User: Which surface does my nanobody have to cover on the SH3-like domain-containing 5'-3' exoribonuclease 1 protein from Actinomycetota?

The target sequence is MTEHVDKELNVRDRVINLVDLPGVPAGTAGRVILKNGFDWIRYRVLFDTGAVNGTDVGSLNRAQLTLVNKKGLPV

The starting nanobody is QVQLVESGGGSVQAGGSLRLSCAASGQTSSIDELGWFRQAPGKEREGVAALGTSTGNTYYADSVKGRFTVSLDNAKNTVYLQMNSLKPEDTALYYCAAEDPVAGYYEDYYEYDYWGQGTQVTVSA

Predicted complex (target, then binder):
């Protein structure tokens, strides 16, 4: 296995947050809905928190998120 | 509508410091990121620093890391850029910008929604 380097996420990727976020406990599943930036990449994720429309958090960095498959397992 | 007003620019010798301020007013409650950009003559506008207002995450261009610090005073809706160890290469017009997801749809937030008029920073050798 080569040295792990966090790959950029894409819109529609499934993710889990690695840290508590506003209204979103660590380990919550979500989907990337926006990828923003030129000099630094930030993400907006819609998390499945149980709220009617989910919980939307912007300005997330790559280190706060883990890319997962549809079973919620790291890929 | 959101209005952004920069202040604190000026002239300083290399090695000096300046603190820029950007006051946000109007319908500011949904802003989720505030950023600083700069544009020098003959160059493209570039990102300098940004701060997520709910996450507290900060972002810096490599050229300013360790020298510049972005911070936010939520009570005053004011973002600051502390610029230390200034170099002539930092000379530029510095803009404040705000991202507001309510101002547009989720799916294409690649640009900041609101921009200030800019404040000039000039660093002489």
């Amino acid at each position: 296995m080569t040295e792990h380097v966090d790959k950029e996420l894409n819109v529609r990727d499934r993710v889990i947050n690695l840290v508590d976020l506003p209204g979103v406990p660590a380990g919550t599943a979500g989907r990337v809905i926006l990828k923003n930036g030129f000099d630094w990449i930030r993400y907006r994720v819609l998390f499945d928190t149980g709220a009617v429309n989910g919980t939307d958090v912007g300005s997330l960095n790559r280190a706060q998120l883990t890319l997962v498959n549809k079973k919620g397992l790291p890929v | 509508q959101v209005q952004l007003v920069e202040s604190g620019g000026g002239s300083v010798q290399a090695g000096g410091s300046l603190r820029l301020s950007c006051a946000a007013s109007g319908q500011t409650s949904s802003i989720d990121e505030l950023g600083w950009f700069r544009q020098a003559p003959g160059k493209e506008r570039e990102g300098v620093a940004a701060l997520g207002t709910s996450t507290g995450n900060t972002y810096y261009a490599d050229s300013v890391k360790g020298r510049f610090t972005v911070s936010l005073d939520n009570a005053k809706n004011t973002v600051y850029l502390q610029m230390n160890s200034l170099k002539p290469e930092d000379t530029a017009l510095y803009y404040c910008a705000a991202e507001d997801p309510v101002a547009g749809y989720y799916e294409d937030y690649y640009e900041y929604d609101y921009w200030g008029q800019g404040t000039q920073v000039t660093v002489s050798a």

Expert: The site is a patch of strands and adjoining loops, mixing charged, polar and hydrophobic side chains. All structures and binding outcomes here are computed, and none is measured. Numbering is sequential along each chain, with no antibody scheme. Your starting nanobody, which has no reliable pose, is the first baseline.

User: Can I order D32E/T55N/D108V without losing binding?

Expert: No, binding is predicted to drop. These replacements lengthen a CDR1 acid, put an amide in CDR2 and remove a CDR3 charge. Neither design docks convincingly, so contacts cannot explain the drop. The baseline stays.

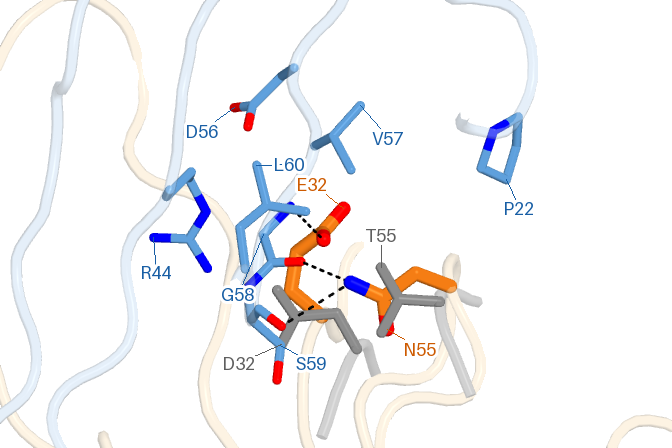
T55N and D32E near target Arg44, Asp56 and Val57, with old side chains gray, new ones orange and target residues blue. In every panel, a dashed line is a polar contact in that particular model; the description keeps to bonds found in a majority of the models.

User: Is Y106N/Y109I/Y112Q beneficial, detrimental or neutral?

Expert: Detrimental, by prediction, so it is dropped. CDR3 loses aromatic rings that could offer broad packing surfaces, but with the pose still uncertain, that explanation is a guess.

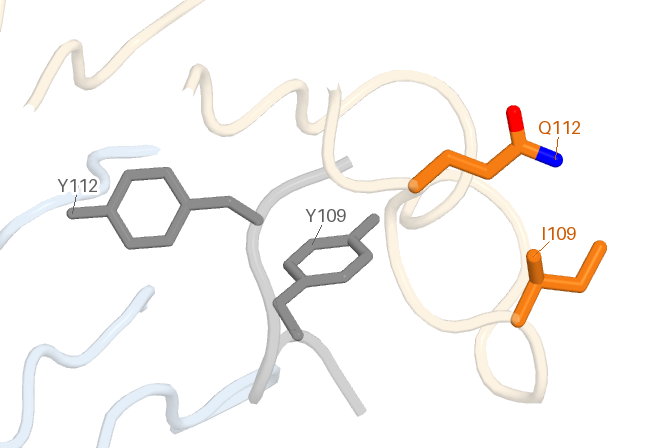
Y109I and Y112Q, with the old binder overlaid on the new pose and no target residue close enough to draw.

User: E33L/N57Y/Y59V: keep or toss?

Expert: Toss; predicted binding worsens. CDR1 loses an acid, while CDR2 gains a ring at one position and loses one at another. Again there is no dependable pose to interpret.

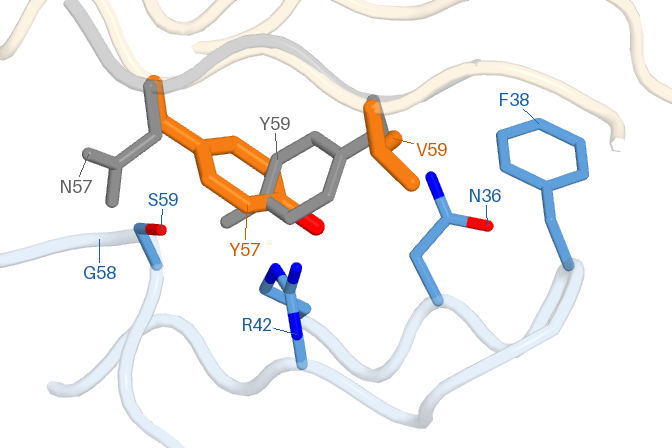
Y59V and N57Y near target Phe38, Arg42 and Ser59, with the old binder overlaid on the new pose.

User: How does T55S/Y59L affect recognition?

Expert: Predicted recognition improves, and this becomes the baseline. A credible pose emerges, with both new CDR2 residues in contact. Binder Ser55 rests against target Val57, and binder Leu59 nestles among target Trp40, Arg42, Ser59 and Asn61. Leucine may fit there more easily than tyrosine, though this round cannot separate the two replacements.

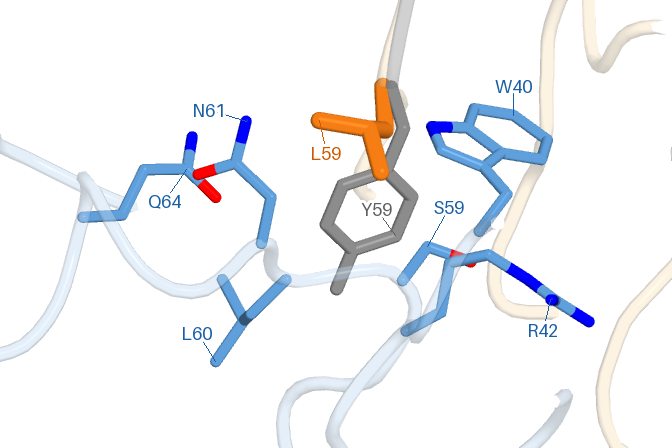
Y59L among target Trp40, Arg42, Ser59 and Asn61, with the old binder overlaid on the new pose.

User: Can I order P101D/E111K/Y112H without sacrificing binding?

Expert: Yes, predicted binding improves greatly, making this the baseline. In CDR3, Asp101 lies against target Leu34, which the proline only grazed. Binder Glu111 gives up its salt bridge to target Arg42 and its hydrogen bonds to the backbone of target Asp39 and Trp40. Binder Tyr112 also bonded to Arg42, and neither Lys111 nor His112 makes lasting contact.

Instead, binder Glu99 pairs with Arg42, and binder Asp32 hydrogen-bonds to target Asn36. The gain may come from this rearrangement as a whole.

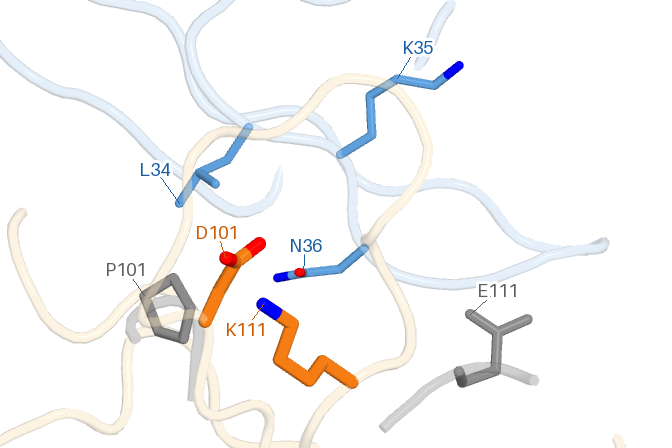
E111K and P101D with target Leu34, Lys35 and Asn36, the old binder overlaid on the new pose.

User: What label fits S54N/L59S/Y109F?

Expert: Strongly detrimental in the prediction, so the baseline stands. The pose becomes unreliable. Binder Ser54 had hydrogen-bonded to target Asp56, and binder Tyr109 had touched target Val11 and Leu34. Shrinking binder Leu59 to serine plausibly leaves a gap beside target Trp40, but any of the three could contribute.

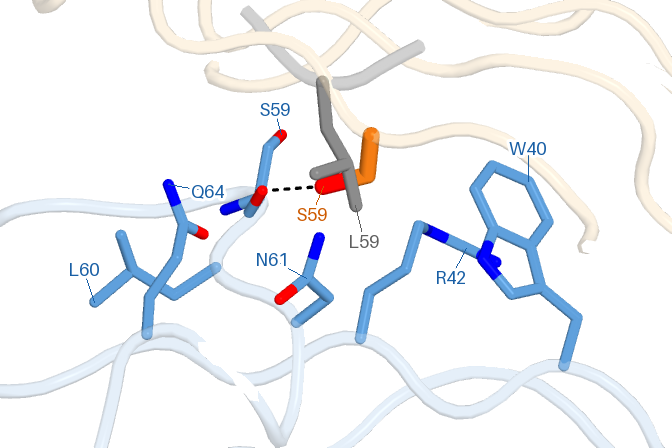
L59S beside target Trp40, Arg42, Ser59 and Asn61.

User: Keep or toss E33P/D101E/Y110I?

Expert: Toss; predicted binding falls sharply and no trustworthy pose remains. Binder Glu33 had a salt bridge to target Arg42 and hydrogen bonds to target Asn36 and Ser59, which a proline side chain cannot supply. That makes it the likeliest cause, though unproven, since binder Asp101 touched target Leu34 and binder Tyr110 had no persistent partner.

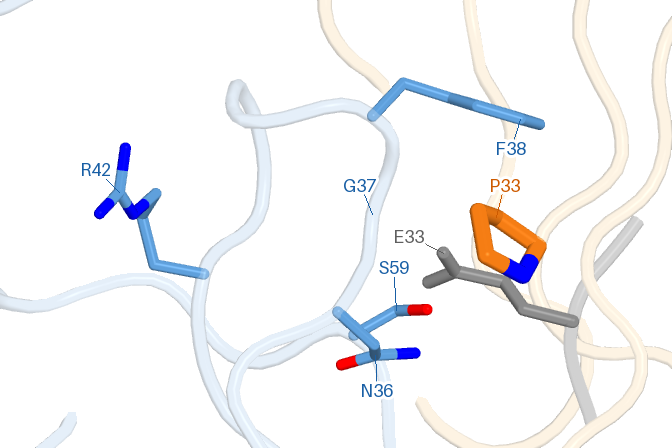
E33P beside target Asn36, Arg42 and Ser59.

User: What does G52D do to recognition?

Expert: Recognition is predicted to improve, and Asp52 joins the baseline. This CDR2 position keeps its backbone hydrogen bond to target Ser59, while the new carboxylate forms a salt bridge with target Arg44 and bonds to the backbone of target Gly58. Binder Asp32 and Ser54 also hydrogen-bond to Arg44, although Asp32 releases target Asn36 and binder Asp101 leaves target Leu34.

This replacement comes alone, so it earns the credit, probably by placing a short acid within reach of the arginine.

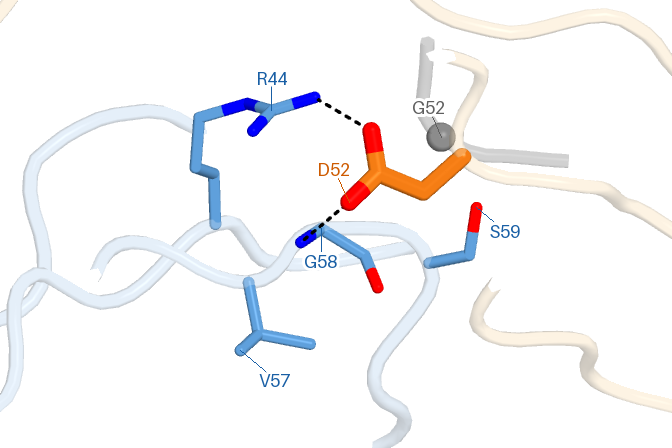
G52D beside target Arg44, Gly58 and Ser59.

User: Is D32E/H112Y safe to order?

Expert: No, the model expects weaker binding, so the baseline is unchanged. Binder Glu32 makes a salt bridge to target Arg44, where the aspartate bonded through its backbone. Binder Tyr112 hydrogen-bonds to target Arg42, which the histidine only brushed. However, Arg42 loses its salt bridge with binder Glu99 and its packing with binder Glu33. The new contacts may displace more useful ones.

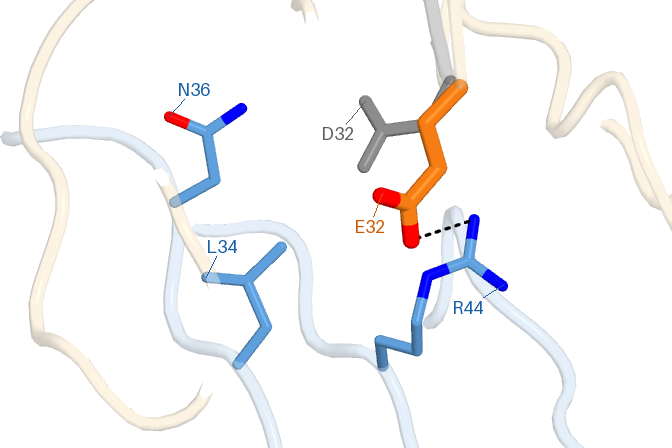
D32E near target Leu34, Asn36 and Arg44.

User: How would you label D52S/L59Y/E107Y?

Expert: Strongly detrimental, as modelled, and not carried forward. The pose is no longer dependable. Serine cannot reproduce binder Asp52's salt bridge to target Arg44, and tyrosine may crowd the space binder Leu59 fills. Binder Glu107 only skimmed target Val11, Ile33 and Leu34, so the CDR2 replacements are the stronger suspects.

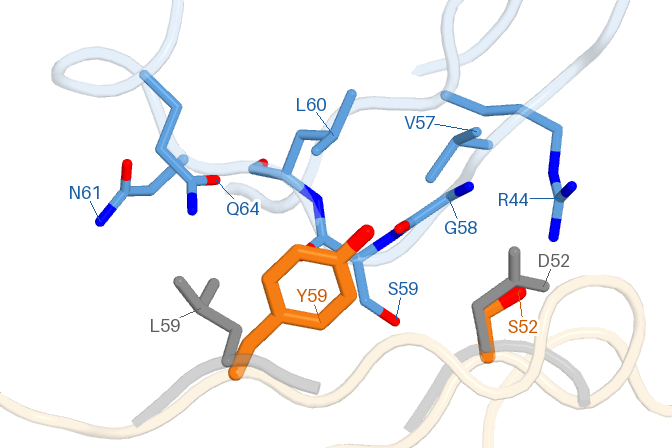
L59Y and D52S near target Arg44, Ser59 and Asn61, with the variant overlaid on the earlier pose.

User: L51M: keep or toss?

Expert: Either; predicted binding is about the same, and the baseline retains leucine. Both side chains at this CDR2 position make only glancing contact with target Ser59, which may explain the tolerance. Binder Ser54 loses its hydrogen bond to target Arg44 at no evident cost.

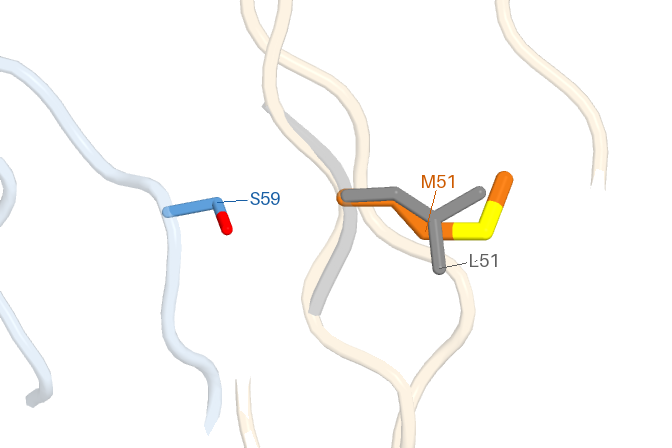
L51M beside target Ser59.

User: Could you explain how S55D/Y105R affects recognition?

Expert: Predicted recognition suffers badly, so both are discarded. Binder Ser55 had sat against target Pro22, and binder Tyr105 against target Ile33 and Leu34. Putting charges against these nonpolar surfaces may be why the model cannot settle on a pose.

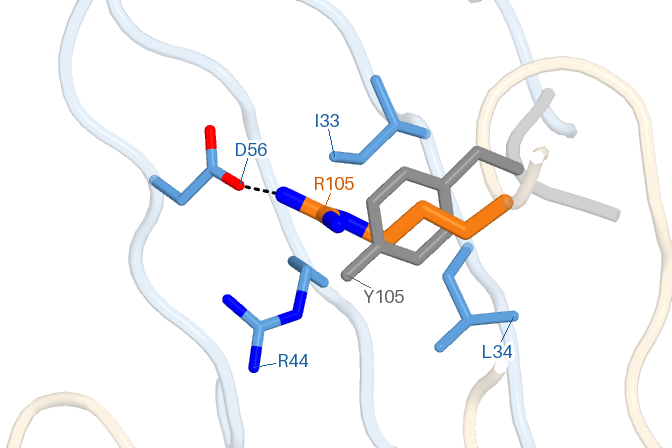
Y105R near target Ile33, Leu34, Arg44 and Asp56.

User: Can I order N57D/Y105D and expect binding to hold?

Expert: No, predicted binding drops steeply and the pose becomes uncertain, so the baseline remains. Binder Asn57 had touched target Pro22 and Val57 and hydrogen-bonded to the backbone of target Gly58 and Ser59. Aspartate has a similar shape but lacks the amide's hydrogen-bond donor. Binder Tyr105 again gives way to a charge, so the blame cannot be divided.

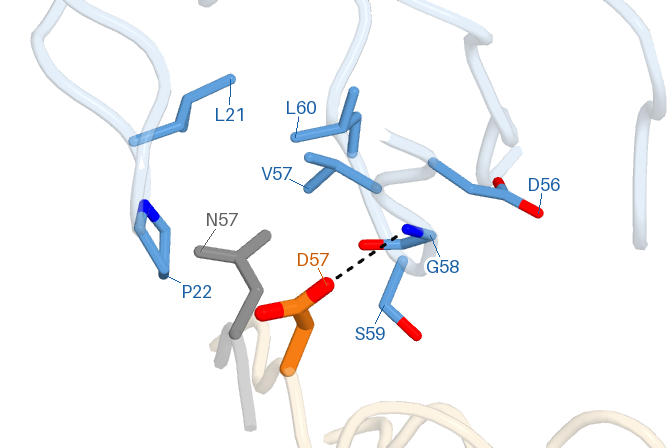
N57D beside target Pro22, Val57, Gly58 and Ser59.

User: Which label goes with S55I/Y105K/Y110F?

Expert: Detrimental, according to the model, so it is set aside. Binder Ile55 meets target Val57 instead of Pro22, and binder Asn57 also loses Pro22. Binder Lys105 keeps target Ile33 but misses Leu34, while binder Phe110 preserves the tyrosine's contacts with target Gly37 and Phe38. Despite some new contacts nearby, binder Glu99's salt bridge to target Arg42 disappears. A bulkier residue may be nudging CDR2 out of place, with the lost ring at 105 adding to the cost.

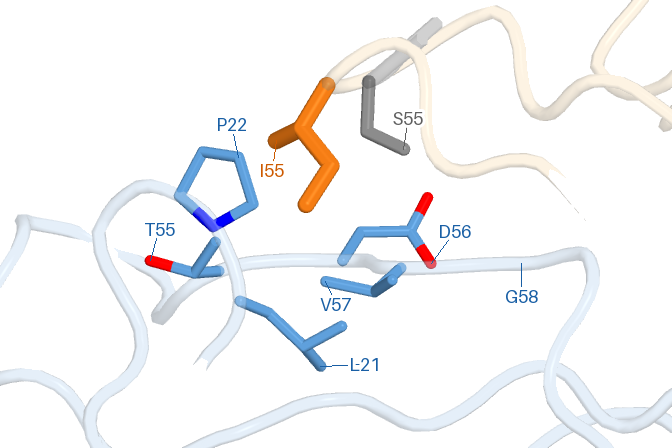
S55I near target Pro22, Asp56 and Val57.

User: S54R/E99Y/K111D: keep or toss?

Expert: Keep; predicted binding improves, and this is the new baseline. Binder Arg54 trades the serine's hydrogen bond to target Arg44 for a salt bridge with target Asp56, and lies against Arg44 despite their like charges. Binder Tyr99 replaces the glutamate's salt bridge to target Arg42 with a hydrogen bond, and its ring rests on Arg42 and target Asn36. Binder position 111 still has no stable contact.

Binder Asp32, Glu33 and Ala50 gain packing, while binder Tyr106 loses contact with target Val11, Arg12 and Ile33. A closer fit around the arginines may explain the gain, but no single replacement is isolated.

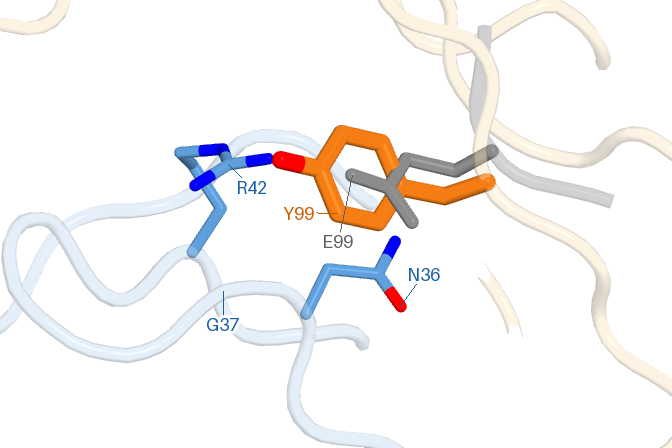
E99Y beside target Asn36, Gly37 and Arg42.

User: How does recognition respond to A50S/L59W/Y99E?

Expert: It is predicted to suffer greatly, with no reliable pose, so the baseline stays. Binder Ala50 and Leu59 both lay against target Trp40 and Arg42, where serine adds polarity and tryptophan adds considerable bulk. Reverting binder Tyr99 removes its ring from Arg42, but glutamate there supported a pose earlier, so the CDR2 replacements look more suspect.

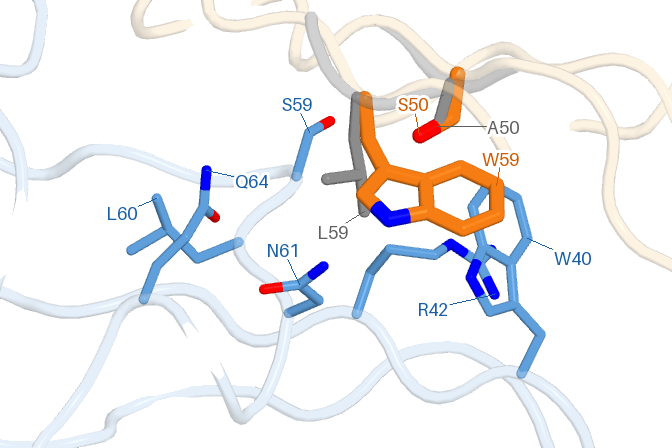
L59W and A50S near target Trp40, Arg42 and Asn61, with the variant overlaid on the earlier pose.

User: Which design is best overall?

Expert: The one from the S54R/E99Y/K111D round, which has a confidently modelled interface and is predicted to bind far better than the start. Altogether it carries G52D/S54R/T55S/Y59L/E99Y/P101D/E111D/Y112H.

Its sequence is QVQLVESGGGSVQAGGSLRLSCAASGQTSSIDELGWFRQAPGKEREGVAALDTRSGNTLYADSVKGRFTVSLDNAKNTVYLQMNSLKPEDTALYYCAAYDDVAGYYEDYYDHDYWGQGTQVTVSA

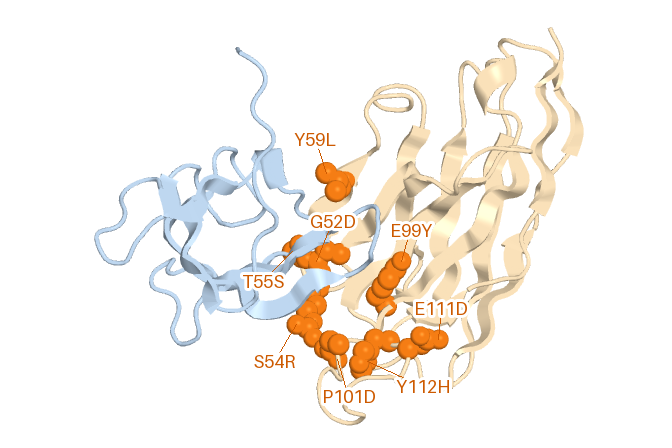
The final complex, with the target pale blue, the binder pale orange and side chains that differ from the start as orange spheres.

User: What does this target want from a binder?

Expert: The predictions favor surrounding target Arg42 and Arg44 with acids and close packing. Binder Glu33 and Tyr99 engage Arg42, while binder Asp32 and Asp52 pair with Arg44, and binder Arg54 reaches target Asp56. Asp52 has the clearest support, because its gain is isolated.

Around target Trp40, they favor binder Ala50 and the medium-sized hydrophobic Leu59, with framework Phe37 alongside. Near target Pro22 and Val57, they favor small, uncharged polar residues, namely binder Ser55 and Asn57.

They weigh against proline at binder position 33, charge or bulk at 55, an acid at 57, charge at 105, and serine or large rings at 59. Those warnings all come from combined replacements, so each remains an inference.